Side-chain edits in a minibinder against ZapA

The target is the bacterial cell division protein ZapA.

Target sequence: MANEQQHVTVTIMGRNYTLRAEEDAQYVRMIAAYVDDKLQEIAKVSPRMSTTRLAILAAINIADELHKLEQRQKSGGTRESDMTIDRIINKVESSKG

Starting minibinder: MSSSKDDSRREALQEIKLLVFQIIYYFFRSNREDADDEATKMLISILESSLNPEQAERFRRFVRELE

Co-folded model of the target and the binder:
Amino acid sequence: MANEQQHVTVTIMGRNYTLRAEEDAQYVRMIAAYVDDKLQEIAKVSPRMSTTRLAILAAINIADELHKLEQRQKSGGTRESDMTIDRIINKVESSKG
Amino acid sequence: MSSSKDDSRREALQEIKLLVFQIIYYFFRSNREDADDEATKMLISILESSLNPEQAERFRRFVRELE
Repeated sequence: MANEQQHVTVTIMGRNYTLRAEEDAQYVRMIAAYVDDKLQEIAKVSPRMSTTRLAILAAINIADELHKLEQRQKSGGTRESDMTIDRIINKVESSKG
Repeated sequence: MSSSKDDSRREALQEIKLLVFQIIYYFFRSNREDADDEATKMLISILESSLNPEQAERFRRFVRELE
């Protein structure tokens, strides 16, 4: 593996961050956009929430969402945020196949 | 035997989860306004408990290198 890590710049909550990532840059940006959407949704409901609590709640919500997607092969409930993750999963599966 | 489609999807979800957690942790560390050692330990514990052992070790390494 000649190229181990890349520097990818993403925007989260209106600020730029440069990440070291082994994954494709477009993929990293898609995941960061998903994380940003979740953070903004939580911040809208609780505008005075500390950054620490915001990060913890986003982590819990996303972990729960991914766990539910893992379990939902039988019947699908579809939400707008679930559609974003499904598109990312489909892109990953298509790249492999 | 096990379905290869299920294995691929499970692997993709695990990869997504690890990257999501790295991004959330980076965001948390970059906004250290009220971050303390207890909150940091709590966040790391929550994230690690969601990962399998191999990914949890990779996440811990990411955390150390960011330090």

All structures and binding changes here are computational predictions, not observations.

The first variant of the binder is E11->D + K17->Q + L19->Y. In the starting design, our initial reference, E11 forms a salt bridge with target K96, K17 rests on target L66, and L19 meets target Y27, V28 and I31. Predicted affinity is essentially unchanged, so the reference stays. Q17 keeps L66 and Y19 keeps Y27 and I31, while the salt bridge disappears, suggesting it is dispensable.

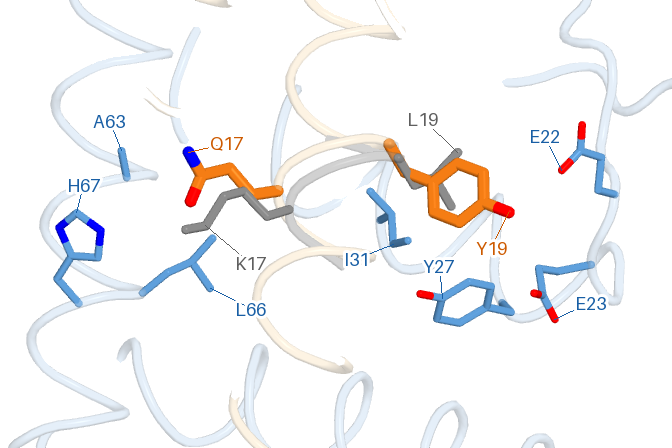
L19->Y and K17->Q near target Y27, I31 and L66, with old side chains gray, new ones orange and target residues blue. In every panel, a dashed line is a polar contact in that particular model; the text follows the consensus of the predictions, so the two can differ.

Next comes Y26->H + F27->E + L43->P. Y26 lies along target residues 17–19, hydrogen-bonding to the T18 backbone; F27 sits among target I12, M13, Y17, L39, T51 and L54; L43 touches target I56. Predicted affinity decreases sharply, and no reliable binding arrangement emerges. Burying a charge at 27 and putting proline in the second helix are both plausible causes.

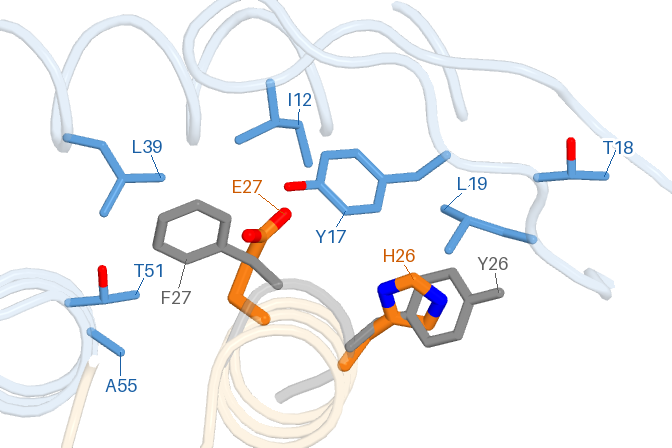
F27->E and Y26->H overlaid on the reference pose, near target I12, Y17, T18 and L39.

In F28->Y + S30->W + L47->V, the old residues contact target T52 and A55, target Y17, and target A59, respectively. Predicted affinity holds steady. The larger rings find only the same partners, while V47 loses contact and binder Y26 loses its backbone hydrogen bond, apparently at little net cost.

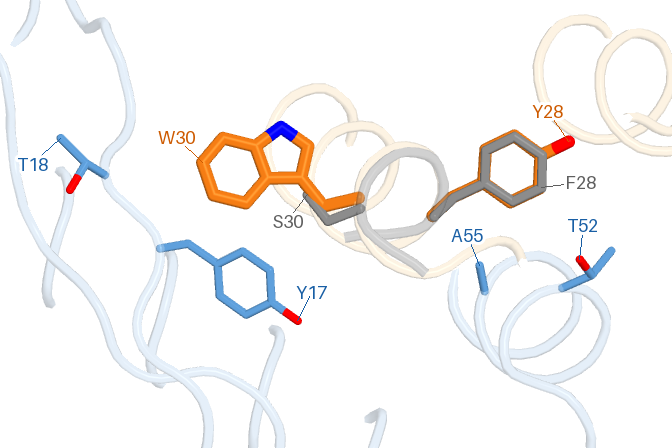
F28->Y and S30->W beside target Y17, T52 and A55.

K17->Y + E33->T + A35->Y replaces the lysine on target L66 and two loop residues, of which only E33 grazes the target, at S50 and T51. Predicted affinity increases, and this variant becomes the reference. Binder Y17 spreads across target I62, L66, L69 and I85, while neither loop residue makes lasting contact. The ring covering this hydrophobic patch is the likeliest source of the gain.

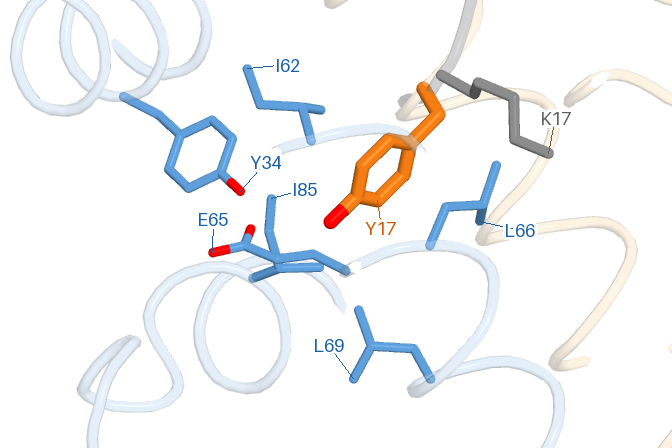
K17->Y among target I62, L66, L69 and I85.

With I23->A + Y26->F + S50->A, the edits reach I23, nestled among target L19, I31, A32 and V35, along with Y26 on the target strand and S50, which brushes target A63 and L66. The result is a large decrease in predicted affinity. A23 hardly reaches the target, probably leaving a cavity, and F26 lacks the hydroxyl for bonding to T18.

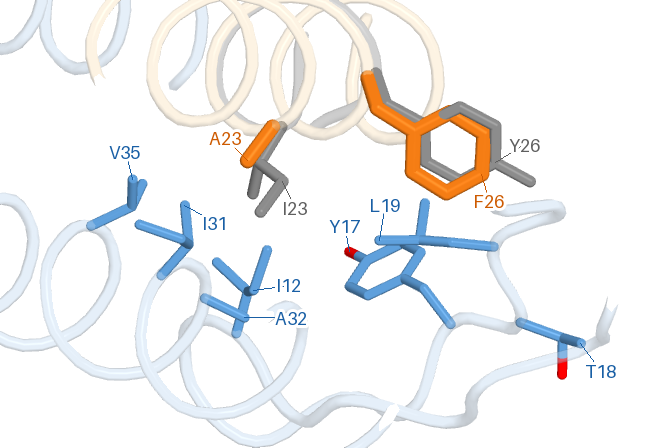
I23->A and Y26->F near target T18, L19, I31 and V35.

D6->S + L19->V + Y26->H alters a marginal contact with target R72, the leucine on target Y27, V28 and I31, and the strand-binding tyrosine. Predicted affinity decreases. S6 makes no stable contact, V19 retains only I31, and H26 only target Y17, so the smaller side chains probably cover too little surface.

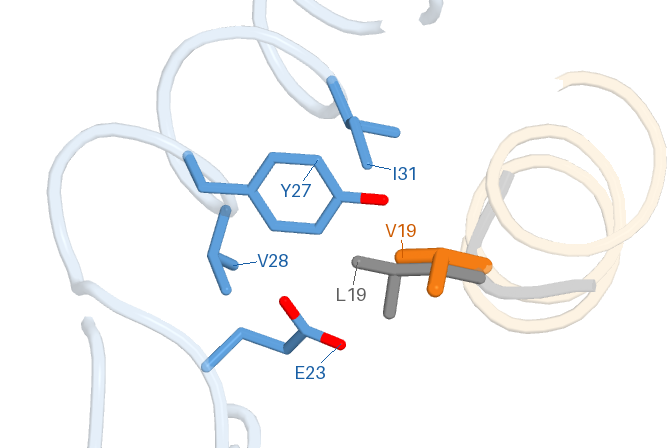
L19->V beside target Y27, V28 and I31.

Now consider I24->L + N31->D + R32->A. I24 touches target V35 and I62, N31 hydrogen-bonds to target Y17 and rests on T51, and R32 has no steady partner. Predicted affinity increases, and these edits join the reference. L24 contacts target V35, L39, A55, A58 and A59; D31 forms a salt bridge with target R15 and a hydrogen bond to T51; binder A32 settles against T51. Better shape fit and charge pairing may both contribute.

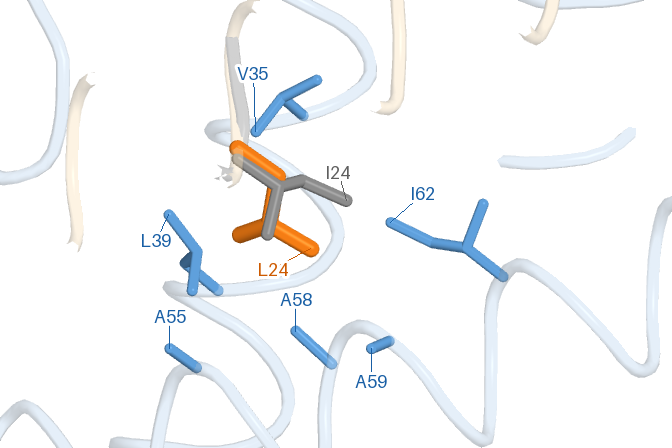
I24->L among target V35, L39, A55, A58 and A59.

Y17->L + Y26->D + Y35->N replaces three binder tyrosines. Y17 covers its hydrophobic patch and now hydrogen-bonds to target Y34, Y26 lines the strand, and Y35 skims target T52. Predicted affinity decreases steeply. L17 keeps only L66 and D26 scarcely reaches target L19. A new hydrogen bond from N35 to T52 seems poor compensation for the lost aromatic packing.

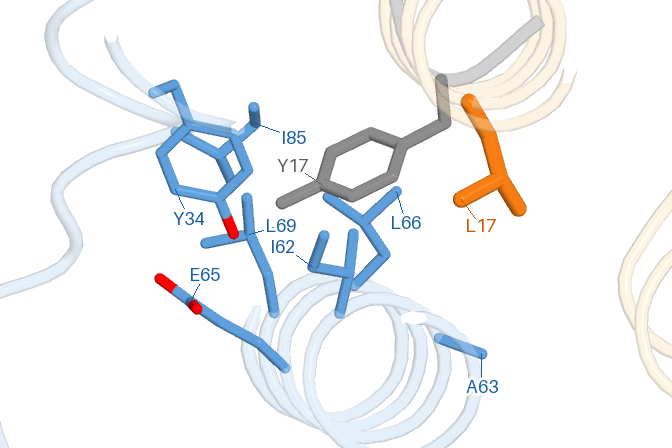
Y17->L near target Y34, I62, L66 and I85.

In R10->L + I16->A + L47->A, R10 starts with a glancing contact to target E70, I16 lies on target I88, I89 and V92, and L47 on target A59. Predicted affinity barely moves, leaving the reference in place. Both alanines surrender packing, while L10 meets target E70 and Q73 and binder F21 picks up target A59 and A63. Either the lost contacts matter little or the gains offset them.

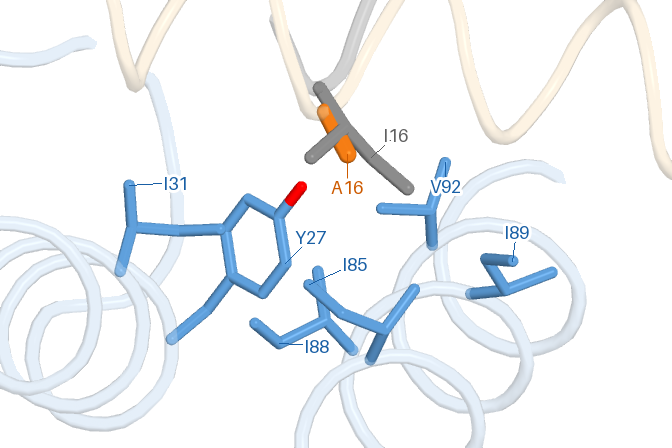
I16->A facing target I88, I89 and V92.

L19->D + L24->V + Y26->F changes the leucine beside target Y27 and I31, the leucine between target V35 and A59, and the tyrosine bonded to T18. There is a decrease in predicted affinity. D19 gains a hydrogen bond to Y27 but brings charge to a largely nonpolar surface, V24 reaches only V35, and F26 loses the backbone bond. Any of these could be responsible.

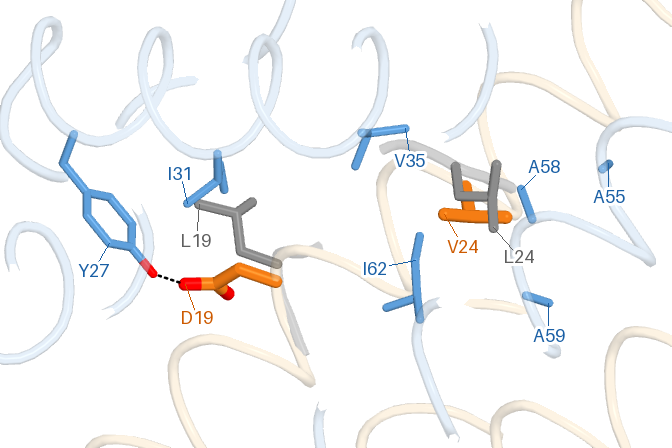
L24->V and L19->D near target Y27, I31, V35 and A59.

For R9->M + Y17->W + A32->K, the old contacts are R9 with target Q73 and E93, Y17 with the patch around target L66, and A32 with target T51. Predicted affinity decreases greatly. M9 trades the E93 salt bridge for contact with target I89, and K32 leaves T51. W17 keeps most of the patch but loses L69 and the Y34 hydrogen bond, hinting that ring size alone is insufficient.

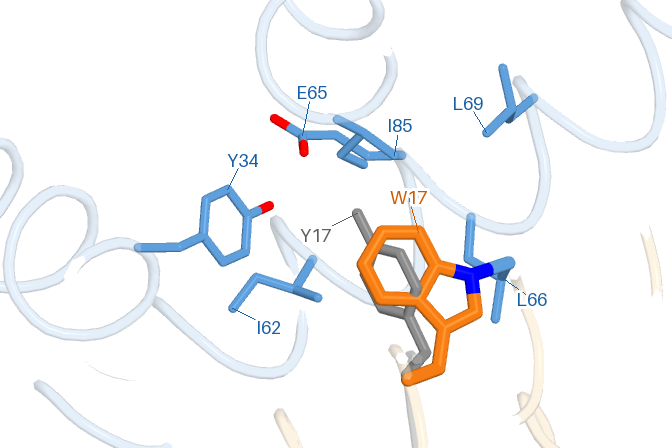
Y17->W among target Y34, I62, L66 and L69.

Y17->I + V20->L + I23->F edits the same tyrosine, plus V20, which meets target I31, Y34, V35 and I62, and I23, beside target L19 and V35. A large decrease in predicted affinity follows. I17 holds only L66 and L20 loses I62. F23 reaches target V10, I12 and V28 but leaves V35, as does binder L24, so the extra bulk may disturb the fit.

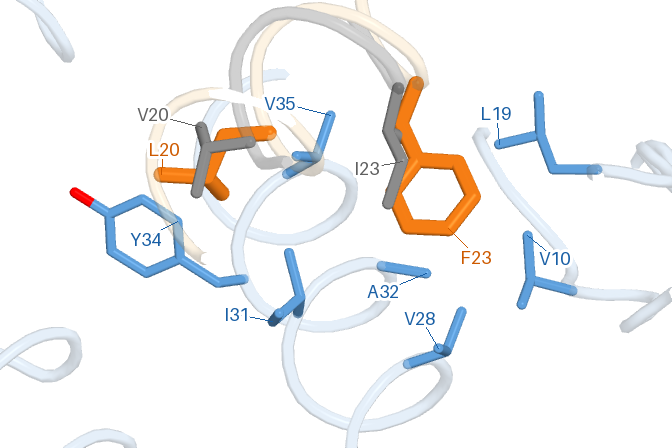
I23->F and V20->L near target V10, L19, I31 and V35.

Y17->A + V20->I + D31->N again changes binder positions 17 and 20, which share target Y34 and I62, together with the aspartate paired with target R15. Predicted affinity decreases. A17 retains only L66, and N31 swaps the salt bridge for hydrogen bonds to target R15 and Y17. I20 keeps its partners and adds target I85, making it the least likely cause.

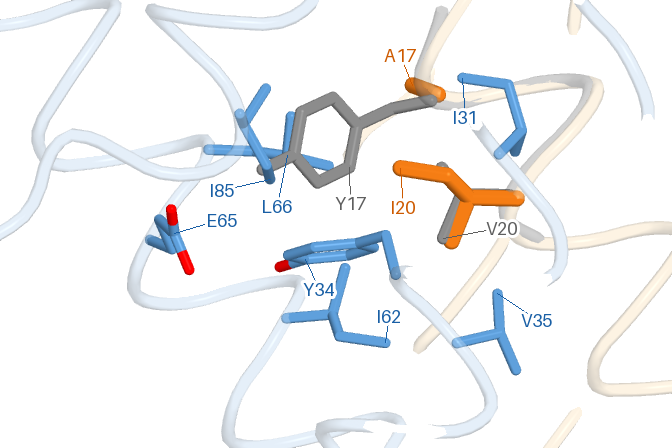
V20->I and Y17->A near target Y34, V35, I62 and L66.

In V20->D + L24->M + I46->M, V20 and L24 both start against target V35, and I46 against target A59 and I60. Predicted affinity decreases substantially, and the binder shifts position. D20 hydrogen-bonds to the A59 backbone, M24 moves to target T52, A55 and I56, and M46 loses contact. A carboxylate in the hydrophobic center probably drives the rearrangement.

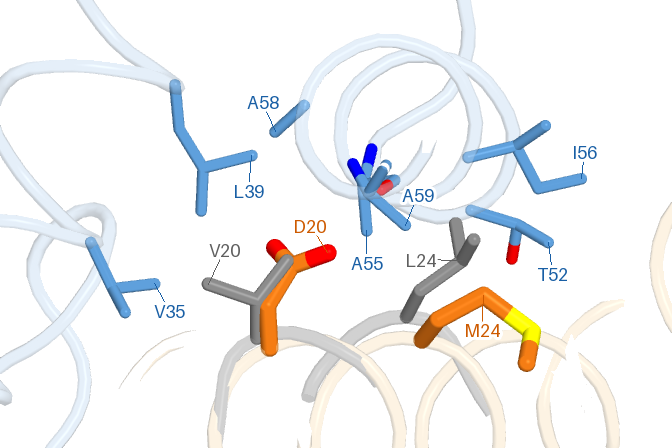
V20->D and L24->M near target V35, A55 and A59, with the old binder overlaid on the new pose.

R10->N + L13->I + F27->E involves R10 at the edge of target E70, L13 on target L69, E70 and I89, and F27 in its pocket by target I12 and M13. Here predicted affinity decreases drastically, with no dependable pose. Both variants carrying E27 behave this way, which points to the cost of replacing a buried ring with a charge.

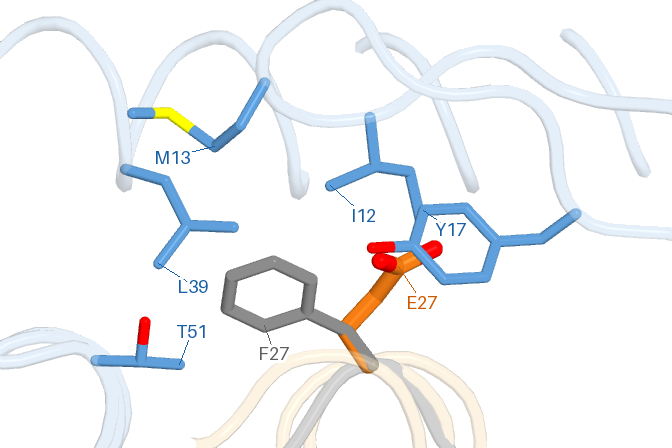
F27->E overlaid on the reference pose, among target I12, M13, Y17, L39 and T51.

R10->S + L24->V + S30->F replaces the arginine near target E70, the leucine spanning target V35 to A59, and the serine on target Y17. Predicted affinity decreases. S10 and F30 keep their predecessors' partners, but V24 again reaches only V35 and binder D31 again loses its hydrogen bond to T51. Valine appears too short here.

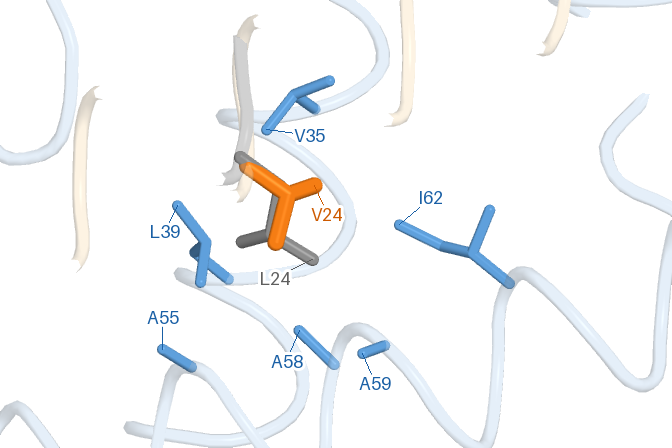
L24->V among target V35, L39, A55 and A59.

The best design overall is the reference carrying K17->Y + E33->T + A35->Y and I24->L + N31->D + R32->A. Its interface is confidently modelled, and its predicted affinity increases greatly over the start.

Final sequence: MSSSKDDSRREALQEIYLLVFQILYYFFRSDATDYDDEATKMLISILESSLNPEQAERFRRFVRELE

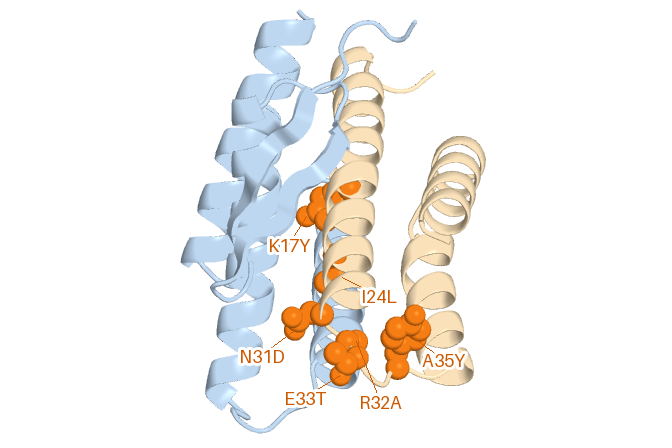
The final complex, with the target pale blue, the binder pale orange and side chains that differ from the start as orange spheres.

The predictions favor a binder whose first helix lays closely fitting hydrophobic side chains against ZapA, though grouped edits leave each individual preference an inference. Position 17 suits tyrosine, covering the target's L66 patch and bonding to Y34. Positions 20, 23 and 24 suit valine, isoleucine and leucine around target V35, and position 19 suits leucine or tyrosine. Tyrosine at 26 lines the target strand, phenylalanine at 27 fills the neighboring pocket, and aspartate at 31 pairs with target R15. Binder positions 11, 16, 28, 30 and 47 look more tolerant. The predictions argue against charges at 20 or 27, shortened side chains at 23 or 24, and replacing either tyrosine at 17 or 26.